Student: The site on DarP, a ribosomal maturation protein from Gammaproteobacteria, mixes leucines and alanines with glutamines and charged side chains. How can a binder cover the greasy parts while satisfying the polar ones?

The target sequence is: MNDKRSLQNDDLIDEELYREPSKSAKKREMLALQALGQALAALSDKQFRKIEFPEDKLREALEAYRAIPDKKHEARRRQMQFIGKVMRGVESESLQAQLDAMEHTDNAEKRKHHQAEQWRDRLLKEPKDATAFLDAFQTDAQRLNQLIRAARKARELNKDKGEARSLYRVLYEAIAH

The starting minibinder, 77 residues long, is: MSEEDREIIDYLKERFGSELGDNVEKVFEFLKSLAEKDDDDQNKAFDEFFEKRLGKPPSIYMRGLMYLFVKILRENQ

Tutor: Every structure and binding outcome here is computed by prediction, not measured. At the start, the binder's helix 4 lays I60, Y61, L65, Y67 and L68 against the target, while its E75 pairs with target R77. Helix 1 meets target K27 and R28.

Student: If the I60L candidate were built, would it bind better than the starting design?

Tutor: Probably not; they are predicted to be even. Binder I60 nestles against target L43, L99, M102 and E103. Leucine keeps only the E103 contacts, including a backbone hydrogen bond, so the other packing seems dispensable. The starting design remains our baseline.

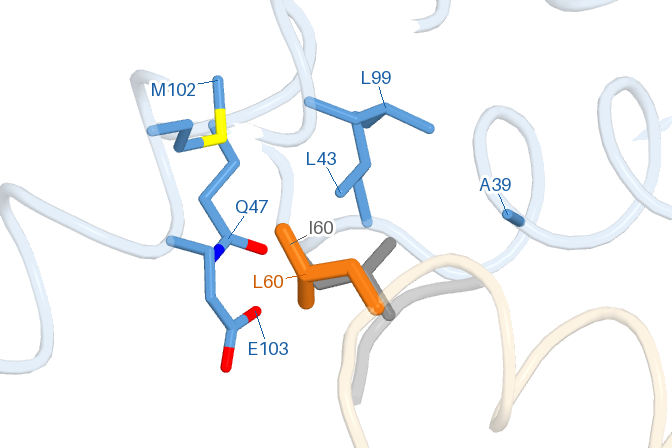
I60L near target L43, L99, M102 and E103, with the old side chain gray, the new one orange and target residues blue. Throughout, dashed lines are the polar contacts of just the one model drawn; some don't hold up in repeat predictions, and the text doesn't count them.

Student: Does Y11F raise, lower or preserve binding?

Tutor: It raises predicted binding. On helix 1, tyrosine rests against target R28, whereas phenylalanine also reaches L31 and A32, and binder E7 gains contact with target K27. Dropping the hydroxyl may help the ring settle on that nonpolar patch, at least in this design. Y11F joins the baseline.

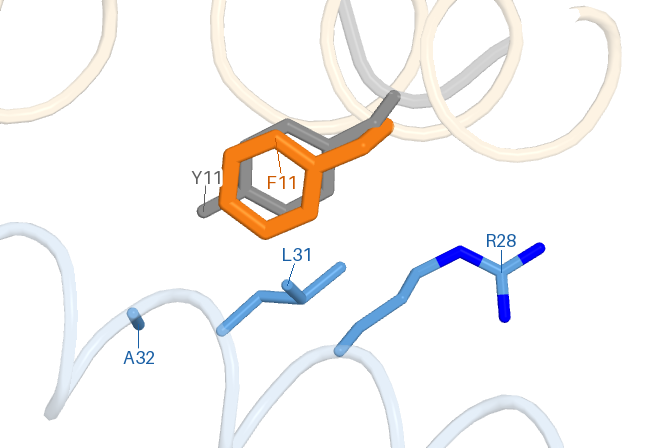
Y11F beside target R28, L31 and A32.

Student: Would F11D/Y61Q hurt how this binder sticks?

Tutor: Yes, it's predicted to hurt badly. In the baseline, F11 covers target R28, L31 and A32, while Y61 lies on target A35 and L36 and hydrogen-bonds to the A32 backbone. The candidate has no reliable placement. Trading two rings for polar groups plausibly removes too much nonpolar surface, though neither mutation can be blamed alone.

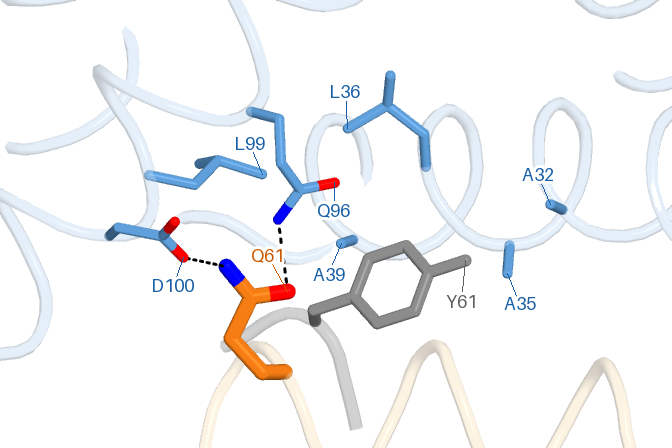
Y61Q with target A32, A35, L36 and Q96.

Student: Would a D38T/L65A candidate beat the baseline?

Tutor: Most likely, yes, by the predictions. Binder position 38, in a loop, has no lasting target contact before or after. Binder L65 presses on target A35, which alanine only grazes. Meanwhile, binder R15 gains a salt bridge to target E29, and binder F69 meets target L31. A smaller residue may let helix 4 settle closer, but the two mutations aren't separated. Both carry forward.

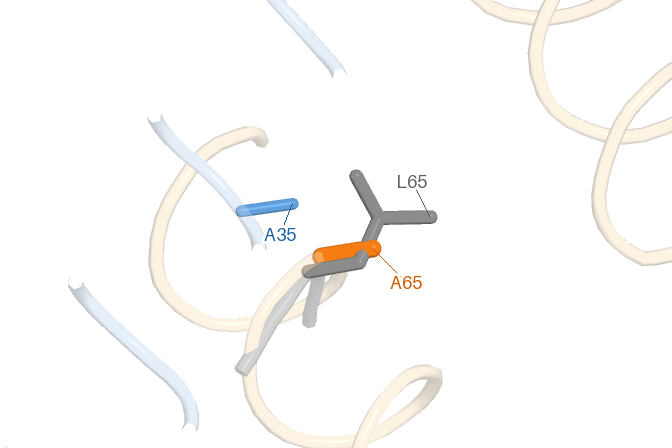
L65A opposite target A35.

Student: What does K71Q do to binding?

Tutor: It is predicted to raise it. The lysine on helix 4 has no steady partner. Glutamine hydrogen-bonds to target Q38 and Y65 and leans on target R77, as binder I72 now does. Contacts with target R28, E29 and L43 are lost elsewhere. The gain may reflect the new bonds, or removal of a positive charge near target R76 and R77. K71Q enters the baseline.

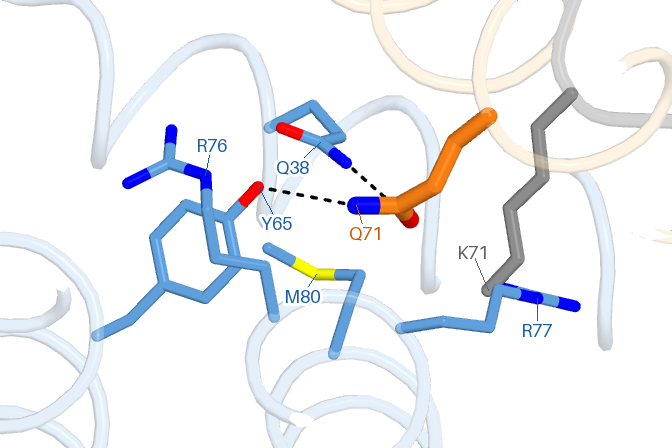
K71Q among target Q38, Y65, R76, R77 and M80.

Student: Would Y67Q weaken the binder's hold?

Tutor: No, the prediction shows no real effect. Tyrosine lies across target Q38 and A42. Glutamine gives up A42 but adds a hydrogen bond to Q38, while binder Q71 slips off target R77. These changes may offset each other, and the baseline keeps Y67.

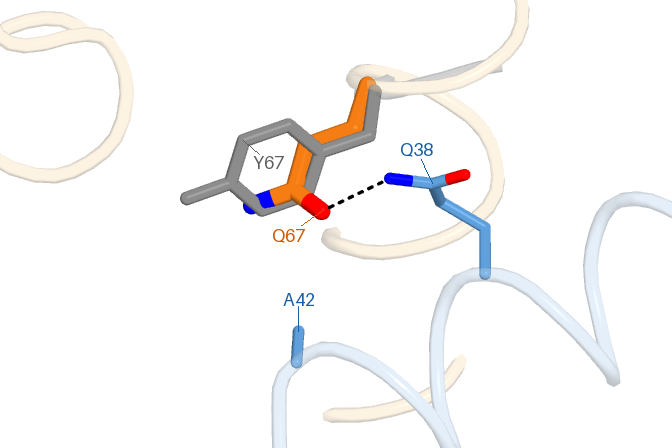
Y67Q beside target Q38 and A42.

Student: Suppose I60L/Y61M were built. Would it outdo the baseline?

Tutor: Probably not; they are modelled as even. Leucine exchanges target L99 and M102 for L43 and holds on to E103. Methionine retains the tyrosine's contacts with target A35, L36 and Q96 but loses the hydrogen bond to A32. That bond appears optional, and neither mutation is kept.

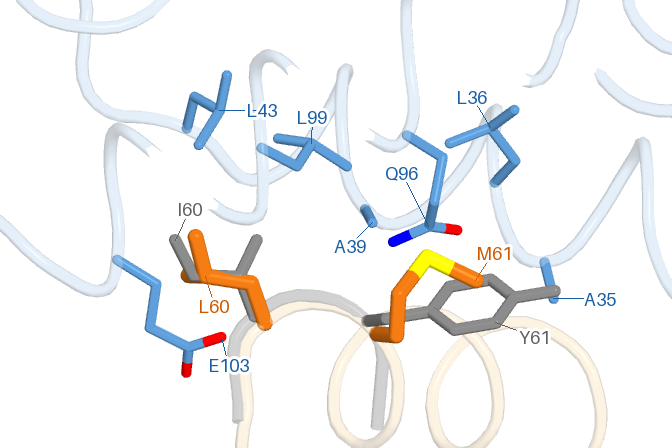
I60L/Y61M with target A35, L36, L43, Q96, L99 and E103.

Student: Does R15F move binding up or down, or leave it alone?

Tutor: It should leave predicted binding alone. On helix 1, arginine only skims target R28 and A32. Phenylalanine sits against target N2 and A32, and binder F11 regains target R28. The added contacts bring no evident benefit, so R15 stays.

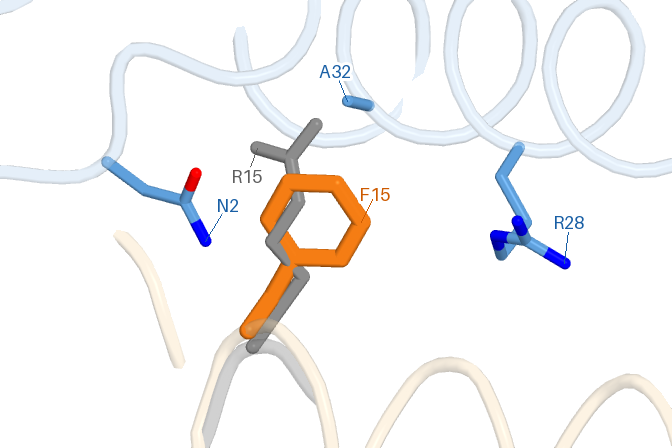
R15F near target N2, R28 and A32.

Student: Would Q71E hurt?

Tutor: No, little effect is expected. Glutamate preserves the hydrogen bonds to target Q38 and Y65, and replaces packing against R77 with a salt bridge to R76. The cost of pulling water off a charge may cancel that attraction. The baseline retains Q71.

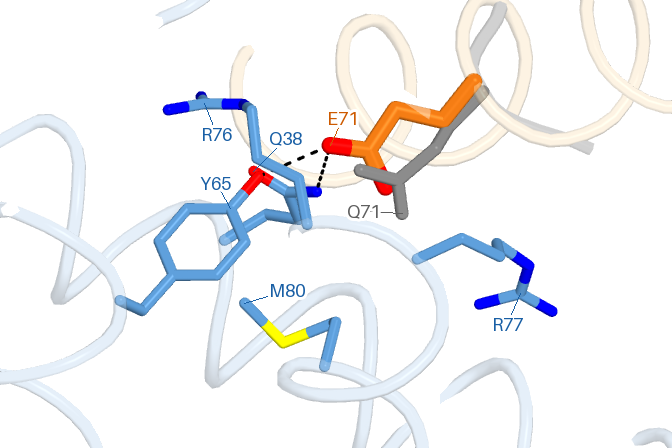
Q71E among target Q38, Y65, R76 and R77.

Student: Would a G64N/Q71L candidate bind better than the baseline?

Tutor: Probably not; it is predicted to fall far short. Binder G64, on helix 4, lightly brushes target A35, Q38 and A39, so asparagine may not fit. Leucine also cannot make glutamine's hydrogen bonds to target Q38 and Y65. No trustworthy bound arrangement emerges, so both explanations are inferences, and the pair is dropped.

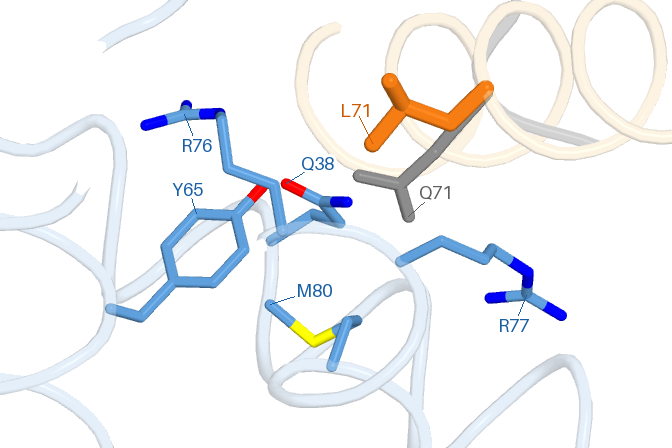
Q71L, overlaid on the earlier design's pose, with target Q38, Y65, R76 and R77.

Student: Does the reversal F11Y raise, lower or preserve binding?

Tutor: It preserves it, in the prediction. Phenylalanine touches target L31 and A32, while tyrosine touches R28 and L31, and binder Y61 loses target L36. Phenylalanine's earlier advantage doesn't reappear in this background, and the contacts don't say why. F11 stays.

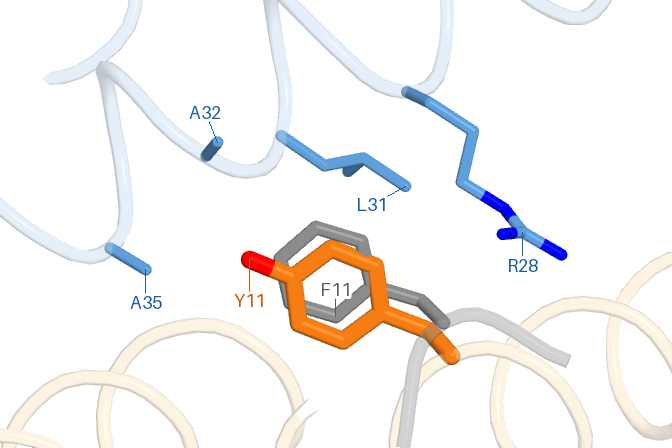
F11Y beside target R28, L31, A32 and A35.

Student: Would Y67N cost the binder any grip?

Tutor: No, it is predicted to make little difference. Asparagine stays against target Q38 and lets go of A42. As with glutamine, this suggests that the ring's reach to A42 adds little. The baseline is unchanged.

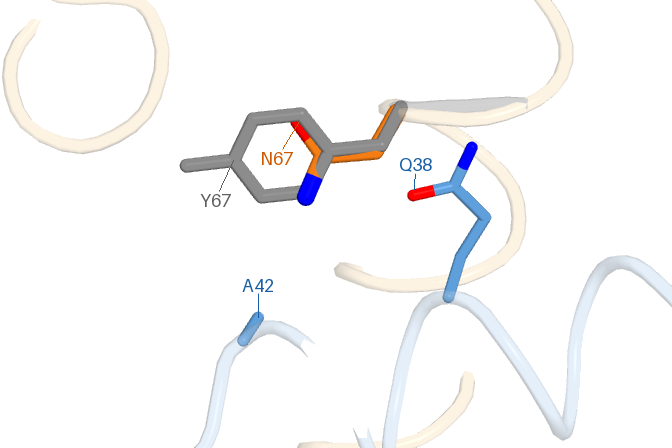
Y67N with target Q38 and A42.

Student: If F11Y/S59T were made, would it come out ahead?

Tutor: Probably not; computed binding is about level. This time tyrosine covers target L31 and A32 just as phenylalanine does. In the loop before helix 4, threonine rests on target E103, which serine hardly reaches. That small addition shows no benefit in this pairing, and neither mutation is adopted.

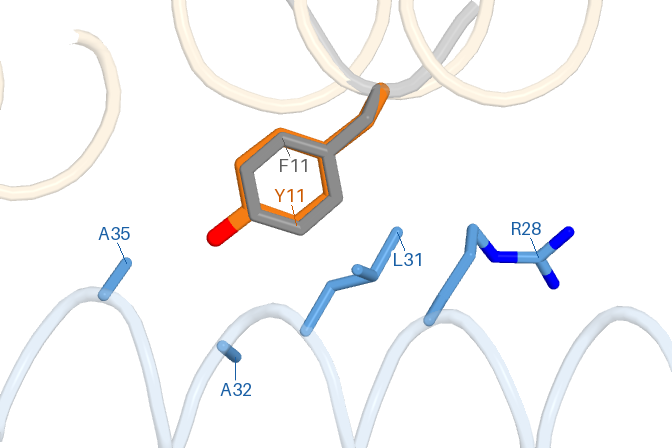
F11Y near target R28, L31, A32 and A35.

Student: How does A65E affect binding?

Tutor: It lowers predicted binding. Like alanine, glutamate scarcely meets target A35. The losses appear on helix 1, where E7 loses its salt bridge to target K27 and F11 leaves target L31 and A32. A longer, charged side chain may disturb how the two binder helices sit on the site. A65 stays.

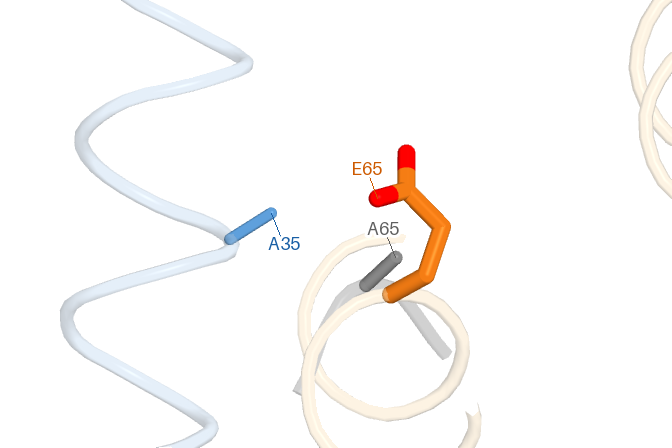
A65E opposite target A35.

Student: Would Y61S/Q71S hurt how the binder sticks?

Tutor: No, the predictions suggest no real effect. Serine 61 hydrogen-bonds to target Q96 but gives up the ring's packing and its bond to A32. Serine 71 loses target Q38 and Y65 and only brushes R77. Binder E14 and F69 also lose target R28 and L31, respectively. The contacts don't explain this tolerance, though it hints that removing lysine matters more at 71 than adding hydrogen bonds. The baseline stands.

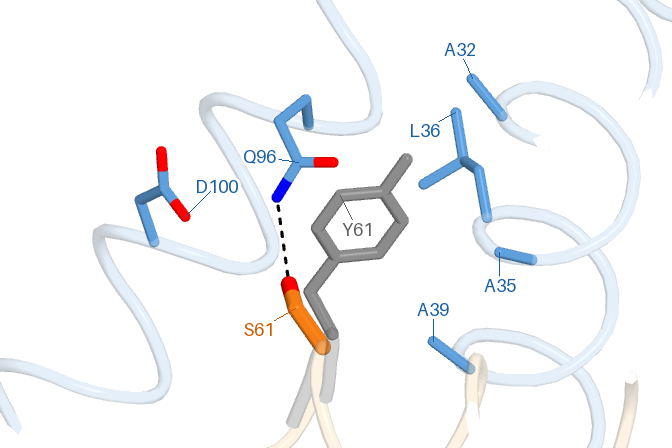
Y61S with target A32, A35, L36 and Q96.

Student: Would an L68K candidate beat the baseline?

Tutor: Probably not; it is expected to fall short. From the middle of helix 4, leucine covers target L31, Q34 and A35. Lysine keeps only Q34, adding a hydrogen bond there. Binder Q71 loses target Y65, and both Q71 and I72 lose target R77. A positive charge seems ill suited to a largely nonpolar patch beside an arginine, and L68 remains.

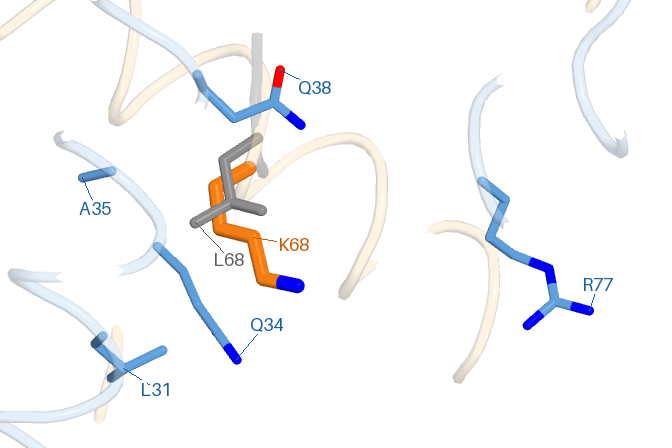
L68K among target L31, Q34, A35, Q38 and R77.

Student: Does P58Y strengthen, weaken or preserve binding?

Tutor: It is predicted to preserve it. This loop proline makes no sustained target contact, and tyrosine merely skims target E103. The position is probably too peripheral for a ring to help, so P58 stays.

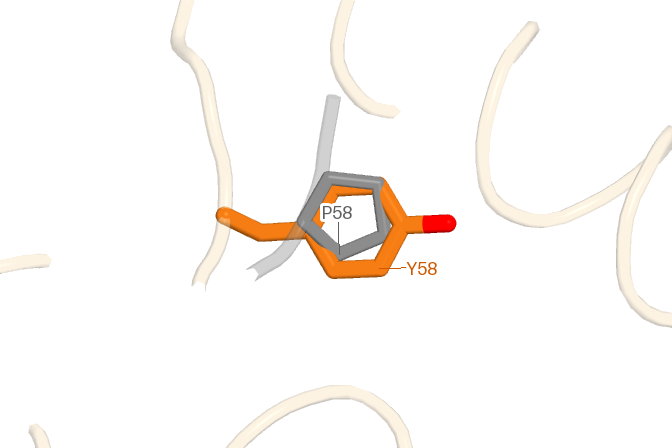
P58Y, with no target residue close enough to be drawn.

Student: Would I60V/G64F harm binding?

Tutor: Yes, a large loss is predicted, and the candidate cannot be placed on the target with confidence. Valine could trim the contacts of I60 with target L99, M102 and E103, while phenylalanine puts a ring where glycine just clears target A35, Q38 and A39. Since position 60 tolerates leucine, crowding at 64 is the likelier cause, though it isn't isolated. Neither mutation is kept.

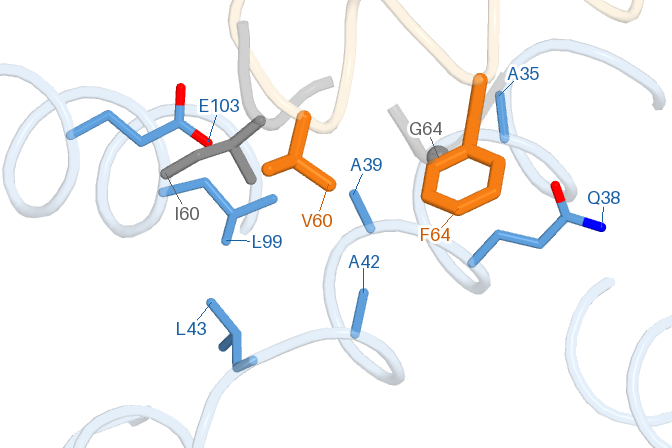
I60V/G64F with target A35, Q38, A39, L43, L99 and E103.

Student: Which design is best overall?

Tutor: The one carrying Y11F/D38T/L65A/K71Q, which has a confidently modelled interface and far better predicted binding than the start.

Its sequence is: MSEEDREIIDFLKERFGSELGDNVEKVFEFLKSLAEKTDDDQNKAFDEFFEKRLGKPPSIYMRGAMYLFVQILRENQ

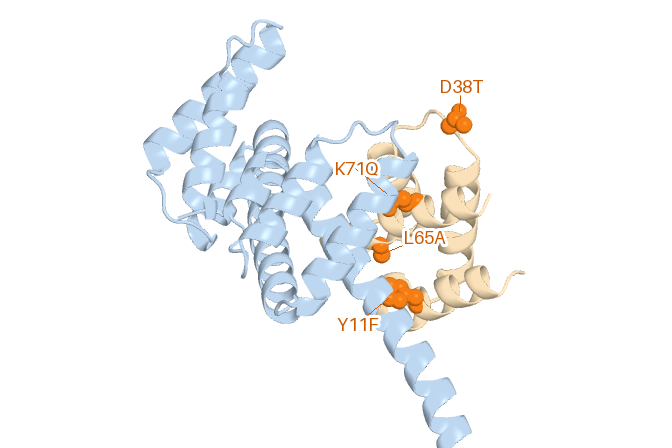
The whole final complex, with the target pale blue, the binder pale orange and the Y11F/D38T/L65A/K71Q side chains as orange spheres.

Student: So what does this target want from a binder?

Tutor: The predictions favor nonpolar cover over target L31, A32 and A35, with leucine at binder position 68 and an aromatic ring at 11. They also favor small residues where helix 4 passes target A35, namely glycine at 64 and alanine at 65, although that evidence comes mostly from paired mutations. At binder position 71, glutamine is preferred to lysine, and glutamate serves about as well. On the flanks, binder E7, E14 and E75 pair with target K27, R28 and R77.

Binder I60, Y61 and Y67 extend the interface but accept substitutes, and added rings at 15 or 58 bring no predicted gain. The predictions argue against lysine at 68, glutamate at 65, making 11 and 61 small and polar together as in F11D/Y61Q, and probably any added bulk at 64.